On the bacterial protease adapter ClpS, the nanobody followed here covers a mostly helical surface, where hydrophobic side chains lie among charged and polar ones. Every structure and outcome below is a computed prediction, and none has been checked at the bench.

The target: MSEWQQDPQHDFESHVEEDLQEPPMYKVLLHNDDYTTMDFVVEILQRVFNKSHSEAVRIMLNVHHNGIGVCGIYPAEVAETKVAMVHHLARQNGYPLRCSMEEA

The starting nanobody: QVQLQESGGGLVQPGGSLRLSCTASESISNFFLMGWYRQISGKERELVARIFSGSGSTDYSDSVKGRFTITRDNTKNTVYLQMNSLKRGDTAVYYCNALKLSGDTVENIWGQGTQVTVSS

Modelled complex:
């Protein structure tokens, strides 16, 4: 067998194929608006995205100053869950905060 | 399943004070927020005050700013609403509210409510 007979060992371990099998990853993004408070955004980043306080403040400032900030990068299903959680928390608190995802 | 128990409601004269308490059946340090809403008869439930677990920041409706104060005691799993300078318009059922993150879900938890009546 010296290499994976249909077995890919002699394809130099065929590791490129394994890399190509990784799931697509998605950025989760927060968007600035005129109504959601900075403290609420920091709370979202700490509690939904597990950011430290200093990292959460940095991302919140990116959202405020640049209009958009990256909260994290996840597989599609996890990213979808994060987006839904942010929207649920925001709407329960009367905020129009928008969260989206795009392929990284 | 988390339960919230309110106490401290009652009858008070205008200008008086009350302190509401809300005790959770589990640790509140990991909740997203806790707060108080009220329902004035014939109206929809409205925010009174809330406190965020991570930052400790507070938020108040305009109608209560300067008169009401929300505080938290994590060791007792309790939030308090100190209500000063009460007005007849503060008469309502006051509900404790909590948002808890459980893995991939958001759990919205309400107490049973406590009546506050401001009357001379």
């Amino acid at each position: 067998m010296s290499e994976w007979q249909q077995d890919p060992q002699h394809d130099f371990e065929s590791h490129v194929e394994e890399d190509l099998q990784e799931p697509p990853m998605y950025k989760v993004l927060l968007h600035n608006d005129d109504y959601t408070t900075m403290d609420f955004v920091v709370e979202i980043l700490q509690r939904v995205f597990n950011k430290s306080h200093s990292e959460a403040v940095r991302i919140m400032l990116n959202v405020h100053h640049n209009g958009i900030g990256v909260c994290g990068i996840y597989p599609a299903e996890v990213a979808e869950t994060k987006v839904a959680m942010v929207h649920h928390l925001a709407r329960q608190n009367g905020y129009p905060l928008r969260c989206s995802m795009e392929e990284a | 399943q988390v339960q919230l128990q309110e106490s401290g409601g009652g009858l008070v004269q205008p200008g008086g004070s009350l302190r509401l308490s809300c005790t959770a059946s589990e640790s509140i340090s990991n909740f997203f927020l806790m707060g108080w809403y009220r329902q004035i008869s014939g109206k929809e439930r409205e925010l009174v005050a809330r406190i965020f677990s991570g930052s400790g920041s507070t938020d108040y409706s305009d109608s209560v700013k300067g008169r009401f104060t929300i505080t938290r005691d994590n060791t007792k799993n309790t939030v308090y609403l100190q209500m000063n300078s009460l007005k007849r318009g503060d008469t309502a059922v006051y509900y404790c509210n909590a948002l808890k993150l459980s893995g991939d879900t958001v759990e919205n938890i309400w107490g049973q409510g406590t009546q506050v009546t401001v009357s001379s």

One side of the site runs from target D39 to V48, and the other from target T81 to the loop residue Y95. Each round makes one or two changes to the reference, meaning the best design so far, and is compared with it. All changes are in the binder, whose binding loops are called CDR1, CDR2 and CDR3.

Q: Judge the variant with R50L and L101E: does predicted binding to ClpS drop?

A: Yes, it drops sharply, and no reliable bound arrangement emerges. In the reference, binder R50 in CDR2 hydrogen-bonds to target N93 and Y95, while binder L101 in CDR3 rests against target R47 and L89. Leucine cannot supply those hydrogen bonds, and glutamate would bring a charge beside a greasy residue. Either could be responsible, and both are discarded.

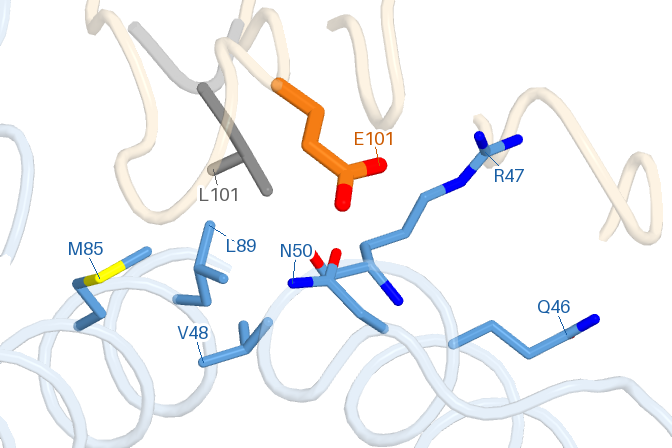
L101E near target R47, M85 and L89, with the old side chain in gray, the new one in orange and target residues in blue. Each close-up shows one of several predicted models, with close polar atoms joined by dashes; the discussion ignores those that don't recur across predictions.

Q: With F31L and N108D, does the binder become less sticky toward the target?

A: Yes, it is predicted to be far less sticky, with no clear docking position. Binder F31 in CDR1 reaches target R47 through a backbone hydrogen bond, which leucine could in principle keep. Binder N108 in CDR3 hydrogen-bonds to target Q92, and aspartate would remove a donor and add a charge. This round cannot separate the two effects.

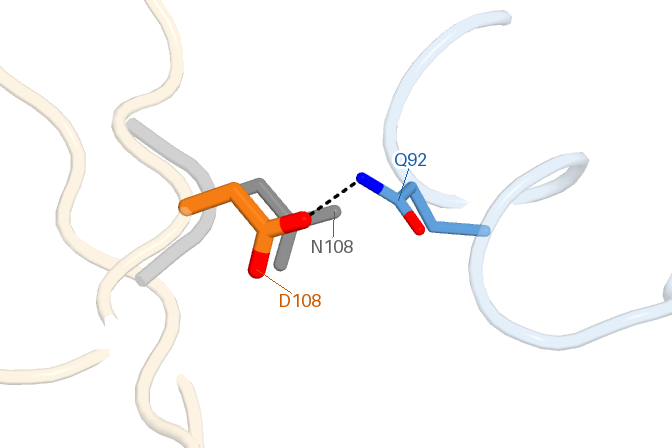
N108D beside target Q92.

Q: How would binding shift if the binder took on S55D?

A: It would likely weaken a great deal. Binder S55 in CDR2 hydrogen-bonds to target E43 through both backbone and side chain. The variant cannot be placed with confidence, but a reasonable inference is that aspartate repels the glutamate that serine's hydroxyl could engage. Serine stays.

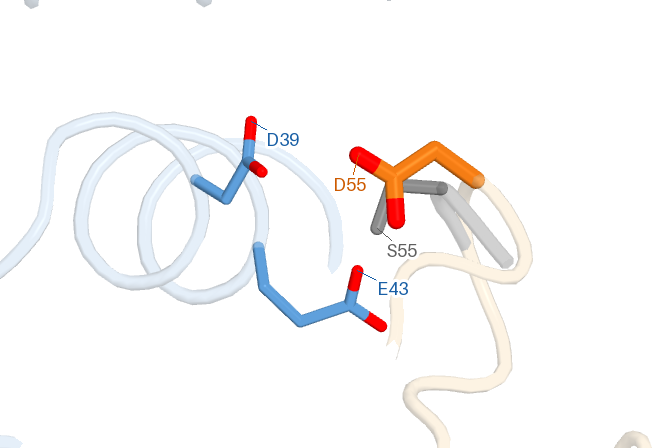
S55D overlaid on the reference pose, with target D39 and E43.

Q: Would F32S with T105L be a gain or a loss for binding?

A: A large predicted loss, leaving no convincing complex. Binder F32 in CDR1 nestles among target F40, E43, I44, R47 and L89, bridging both sides of the site, whereas binder T105 in CDR3 only grazes target M85. Serine would leave much of the ring's space empty, although the accompanying change may also contribute.

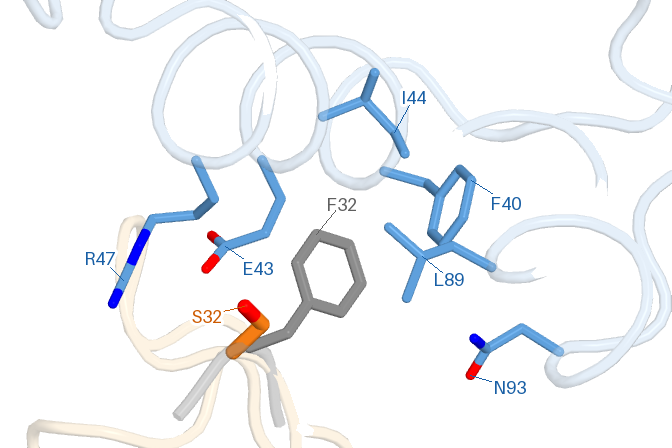
F32S overlaid on the reference pose, among target F40, I44, R47 and L89.

Q: Judge the N30S and F52N variant: does predicted binding drop?

A: Yes, steeply, and the binder's placement becomes uncertain. Binder N30 in CDR1 uses its backbone to bond with target R47, and binder F52 in CDR2 lies against target F40 and E43. A small polar amide may be a poor substitute for that ring, but neither change is tried alone.

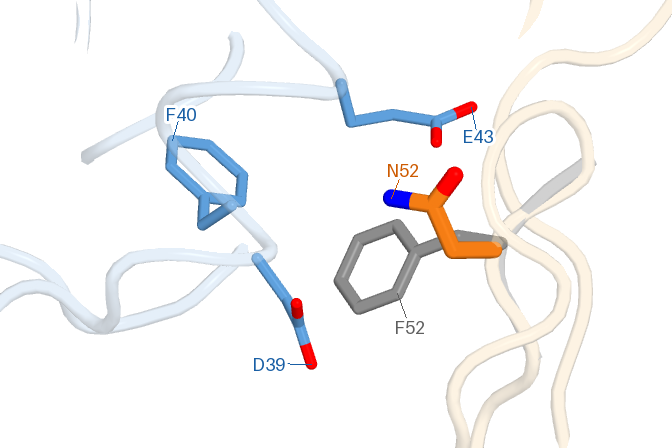
F52N overlaid on the reference pose, with target D39, F40 and E43.

Q: Do F32H and R50L make the binder less sticky?

A: Yes, far less sticky in the prediction, which finds no dependable fit. Histidine would put a smaller, more polar ring against target F40, I44 and L89, and leucine would give up the hydrogen bonds to target N93 and Y95. Both variants containing R50L have fared badly, each with a second suspect present.

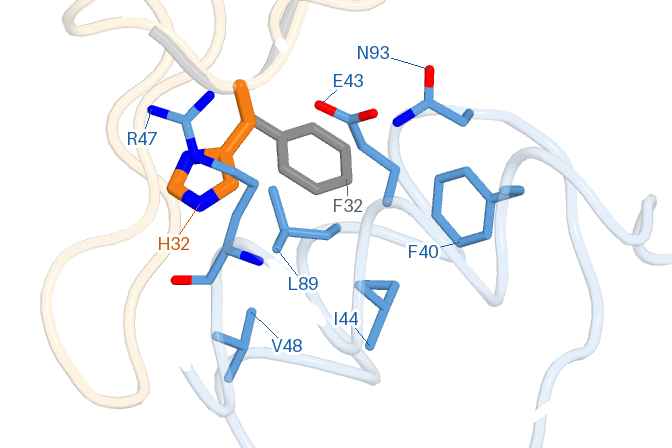
F32H overlaid on the reference pose, among target F40, I44, R47 and L89.

Q: How would binding shift with S55R and N108T?

A: It would likely weaken severely, and no trustworthy structure remains to inspect. Arginine might seem a natural partner for target E43, but it may be too long for the close approach that binder S55 makes. Threonine might also lose binder N108's bond to target Q92. The starting design remains the reference.

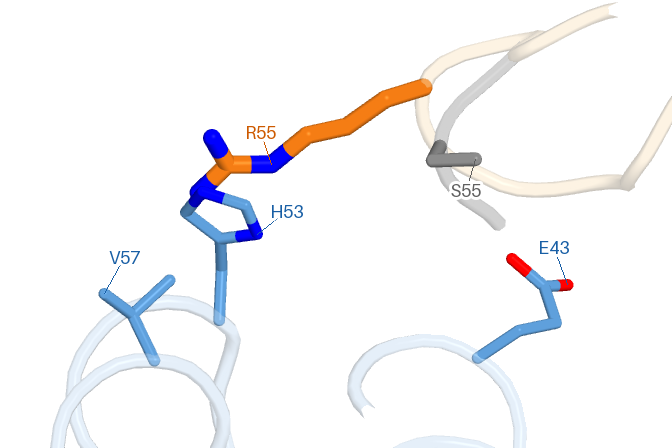
S55R overlaid on the reference pose, with target E43, H53 and V57.

Q: Would S55T with D104R be a gain or a loss?

A: A predicted gain, and both changes enter the reference. Binder T55 keeps serine's hydrogen bonds to target E43 and adds packing against target V42 and E43, plausibly because threonine retains the hydroxyl while adding a methyl group. In CDR3, binder R104 touches target T81 as the aspartate did, and binder L101 picks up contact with target M85. The credit cannot be divided from this round alone.

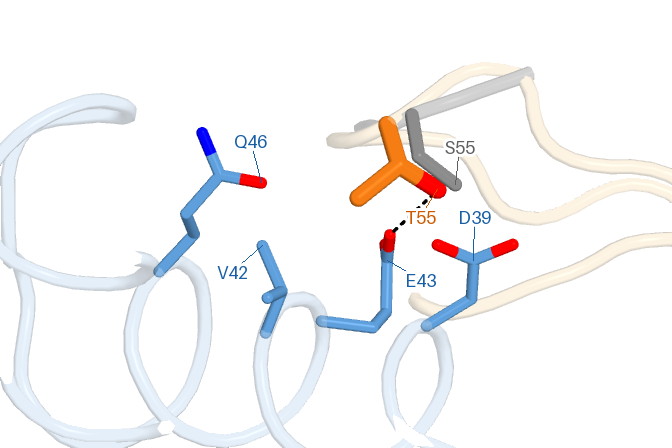
S55T with target D39, V42, E43 and Q46.

Q: Judge the L99Q variant: does predicted binding drop?

A: No, it climbs, and the change is carried forward. Binder L99 in CDR3 leans on target Q92, while the glutamine replacing it hydrogen-bonds to target N93. Binder V106 also gains contact with target Q92. This end of the target helix presents amides, so offering an amide in return seems to suit it.

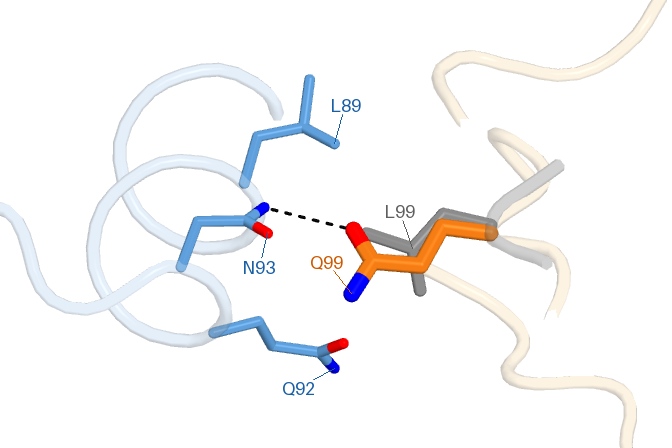
L99Q with target L89, Q92 and N93.

Q: With F32W and S57N, does the binder become less sticky?

A: Yes, it is expected to be much less sticky, and its position on ClpS is unresolved. Tryptophan may be too large for the space binder F32 fills between target F40 and L89. Binder S57 in CDR2 both touches and hydrogen-bonds to target D39, an arrangement asparagine could upset. Neither change is kept.

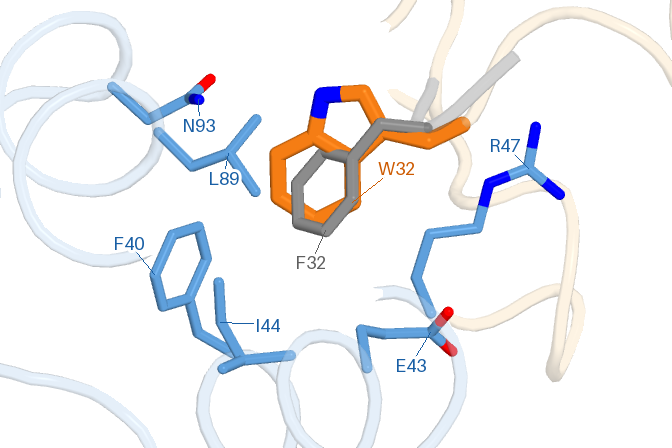
F32W among target F40, E43, I44, R47 and L89.

Q: How would binding shift if the binder took on F31L and F52L?

A: It would probably strengthen, and this pair becomes the reference. Binder L52 keeps the contacts with target F40 and E43 and adds target D39, suggesting that a hydrophobic side chain here needs no ring. Binder L31 loses the backbone bond and only brushes target R47, and binder T55 stops packing against target E43, so the contacts explain the gain only partly. With F31L tolerated here, N108D looks the likelier culprit in the second round.

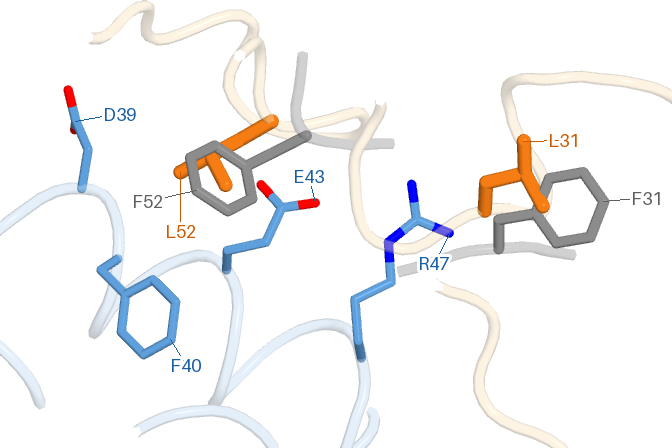
F52L and F31L with target D39, F40, E43 and R47.

Q: Would L33F with G54R be a gain or a loss?

A: A heavy predicted loss, without a credible bound structure. Binder L33 in CDR1 just reaches target N93, and the backbone of binder G54 in CDR2 hydrogen-bonds to target E43. Both changes add bulk, and replacing glycine may also restrict the loop shape that presents its backbone to the target.

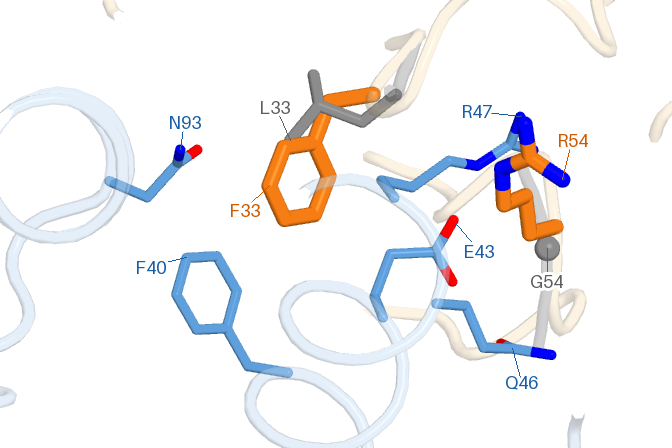
G54R and L33F overlaid on the reference pose, with target F40, E43, R47 and N93.

Q: Judge L33Y on its own: does predicted binding drop?

A: Yes, it drops a long way. Tyrosine makes fuller contact with target N93 than leucine does, and binder L31 regains its backbone bond to target R47, but binder T55 loses its side-chain bond to target E43. These shifts hardly explain so large a fall. Perhaps a ring crowds this position, which would also fit the L33F result. Leucine stays.

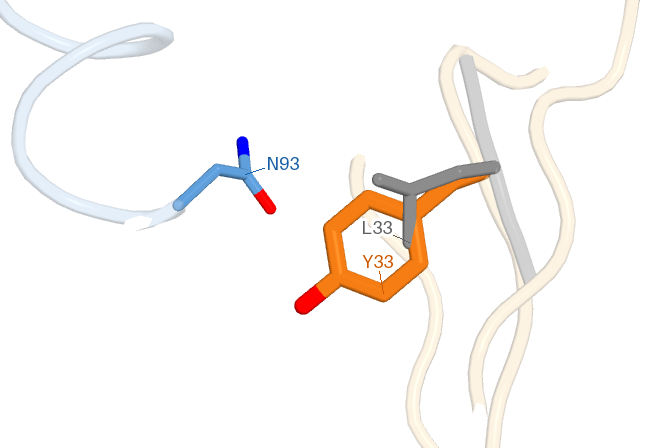
L33Y beside target N93.

Q: With R104D, which restores the starting residue, does the binder become less sticky?

A: No, it is predicted to be about equally sticky, so the reference keeps arginine. In the current reference, binder R104 forms a salt bridge with target E77 and a hydrogen bond to target T81, besides packing there. Aspartate keeps only the packing. Those polar links apparently add little, perhaps because water competes for them, which points to S55T as the more useful half of their earlier pairing.

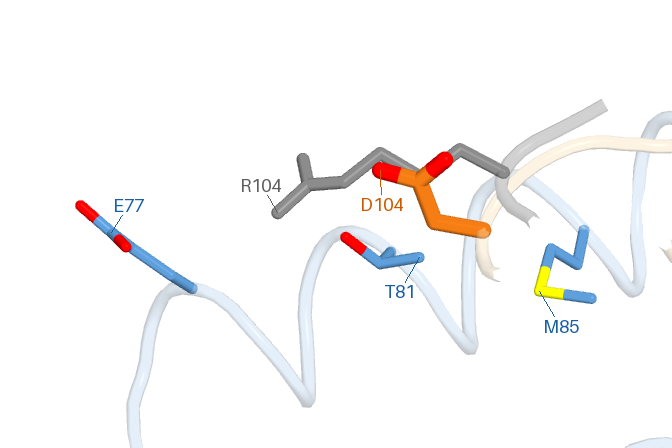
R104D with target E77, T81 and M85.

Q: How would binding shift with R50Y and N108Y?

A: It would likely weaken greatly. The binder moves to a different pose, in which neither tyrosine holds a consistent contact. The old side chains' hydrogen bonds to target N93, Y95 and Q92 disappear, as does binder S53's backbone bond to target E43. Stiff rings may be unable to reproduce that polar network, though the blame cannot be assigned to either one.

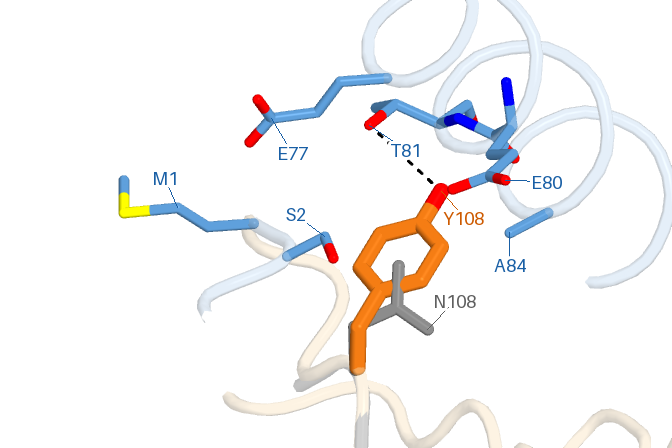
N108Y with the earlier binder overlaid on the new pose, near target E77, E80, T81 and A84.

Q: Would L52Q be a gain or a loss?

A: A large predicted loss, with no well-defined complex. Binder L52 sits against target D39, F40 and E43. Glutamine is roughly similar in size but polar, so the likely problem is poor hydrophobic cover for target F40. That reading fits the acceptance of phenylalanine and leucine, and the poor showing of the asparagine variant.

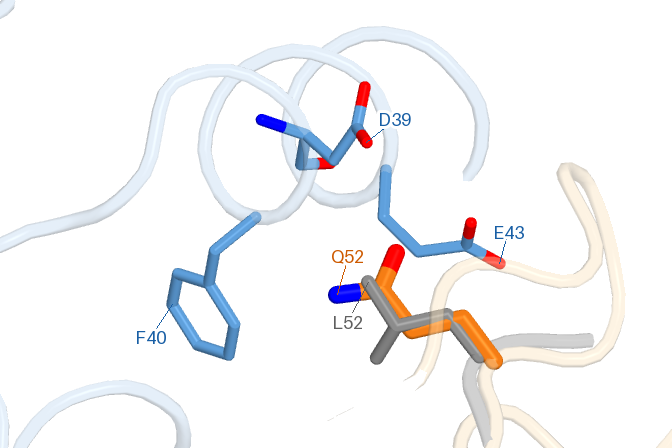
L52Q overlaid on the reference pose, with target D39, F40 and E43.

Q: Judge the S57Y and V106M variant: does predicted binding drop?

A: Yes, it drops, though less drastically than in the previous round. Binder Y57 still touches target D39 but lacks serine's hydrogen bond. Binder M106 keeps valine's contacts with target L89 and Q92 while losing target H88. Each larger side chain gives something up, and the reference stands.

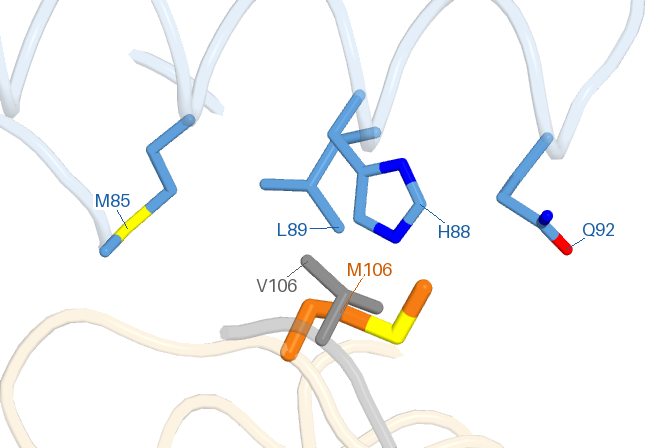
V106M with target M85, H88, L89 and Q92.

Q: Do L52T and N108F leave the binder less sticky?

A: Yes, much less sticky as modelled. Binder T52 retains contact with target E43 but no longer reaches target D39 or F40, consistent with a need for a larger hydrophobic group. Binder F108 trades the hydrogen bond to target Q92 for packing against target H88 and Q92. Whether that trade helps or hurts is hidden by the pairing.

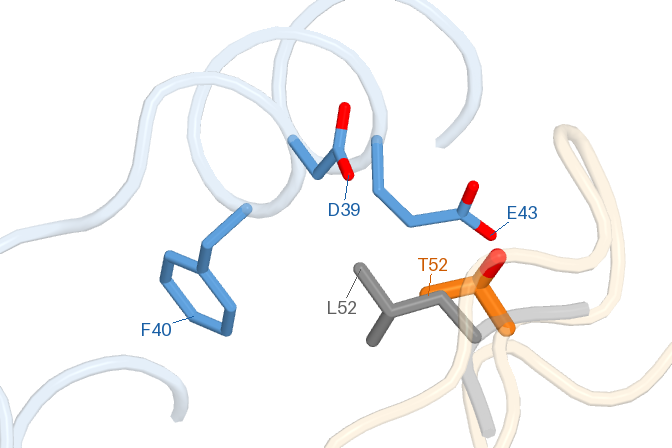
L52T with target D39, F40 and E43.

Q: How would binding shift if the binder took on R104D and N108V?

A: It would probably strengthen, and both changes are kept. Binder D104 again retains only packing against target T81, while binder V108 rests on target Q92 in place of hydrogen-bonding to it. Since R104D alone made little difference, valine probably deserves the credit, perhaps by letting the interface settle. Binder R50 and V106 gain packing against target Y95 and M85 respectively. Binder L31 recovers its backbone bond to target R47, while binder S53 loses its own to target E43.

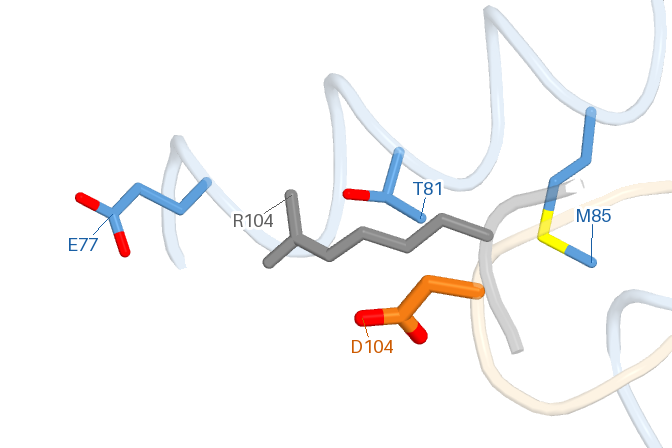
R104D alongside target E77, T81 and M85.

That variant is the best overall, with a confidently modelled interface and predicted binding far better than at the start. It carries F31L, F52L, S55T, L99Q and N108V, with position 104 back at its original aspartate.

The final nanobody: QVQLQESGGGLVQPGGSLRLSCTASESISNLFLMGWYRQISGKERELVARILSGTGSTDYSDSVKGRFTITRDNTKNTVYLQMNSLKRGDTAVYYCNAQKLSGDTVEVIWGQGTQVTVSS

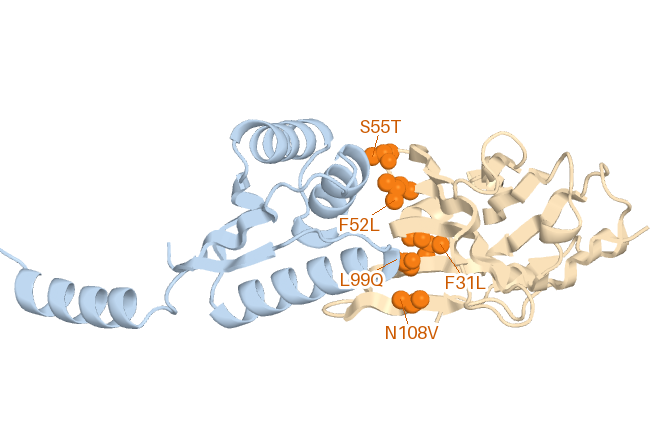
The whole final complex, with the target in pale blue, the binder in pale orange and side chains that differ from the start as orange spheres.

The predictions favor a binder with a hydrophobic centre and well-placed hydrogen bonds around it. Binder F32 spans target F40, I44 and L89, while binder L101 and V106 cover the area around target M85 and L89. Binder position 52 needs a substantial nonpolar side chain, such as leucine, against target F40. Toward target N93 and Y95, the favored partners are binder R50, which bonds to both, and Q99, which bonds to the asparagine. Every variant replacing binder F32 or R50 fares badly, although always with a second change present.

Along the acidic stretch at target D39 and E43, the predictions favor small CDR2 residues that offer backbone or hydroxyl hydrogen bonds: G54, T55 and S57. A compact valine suits binder position 108 beside target Q92, and position 104 accepts either charge. The clearest things to avoid in the binder are an acid at 55, a polar side chain at 52 and a bulky ring at 33.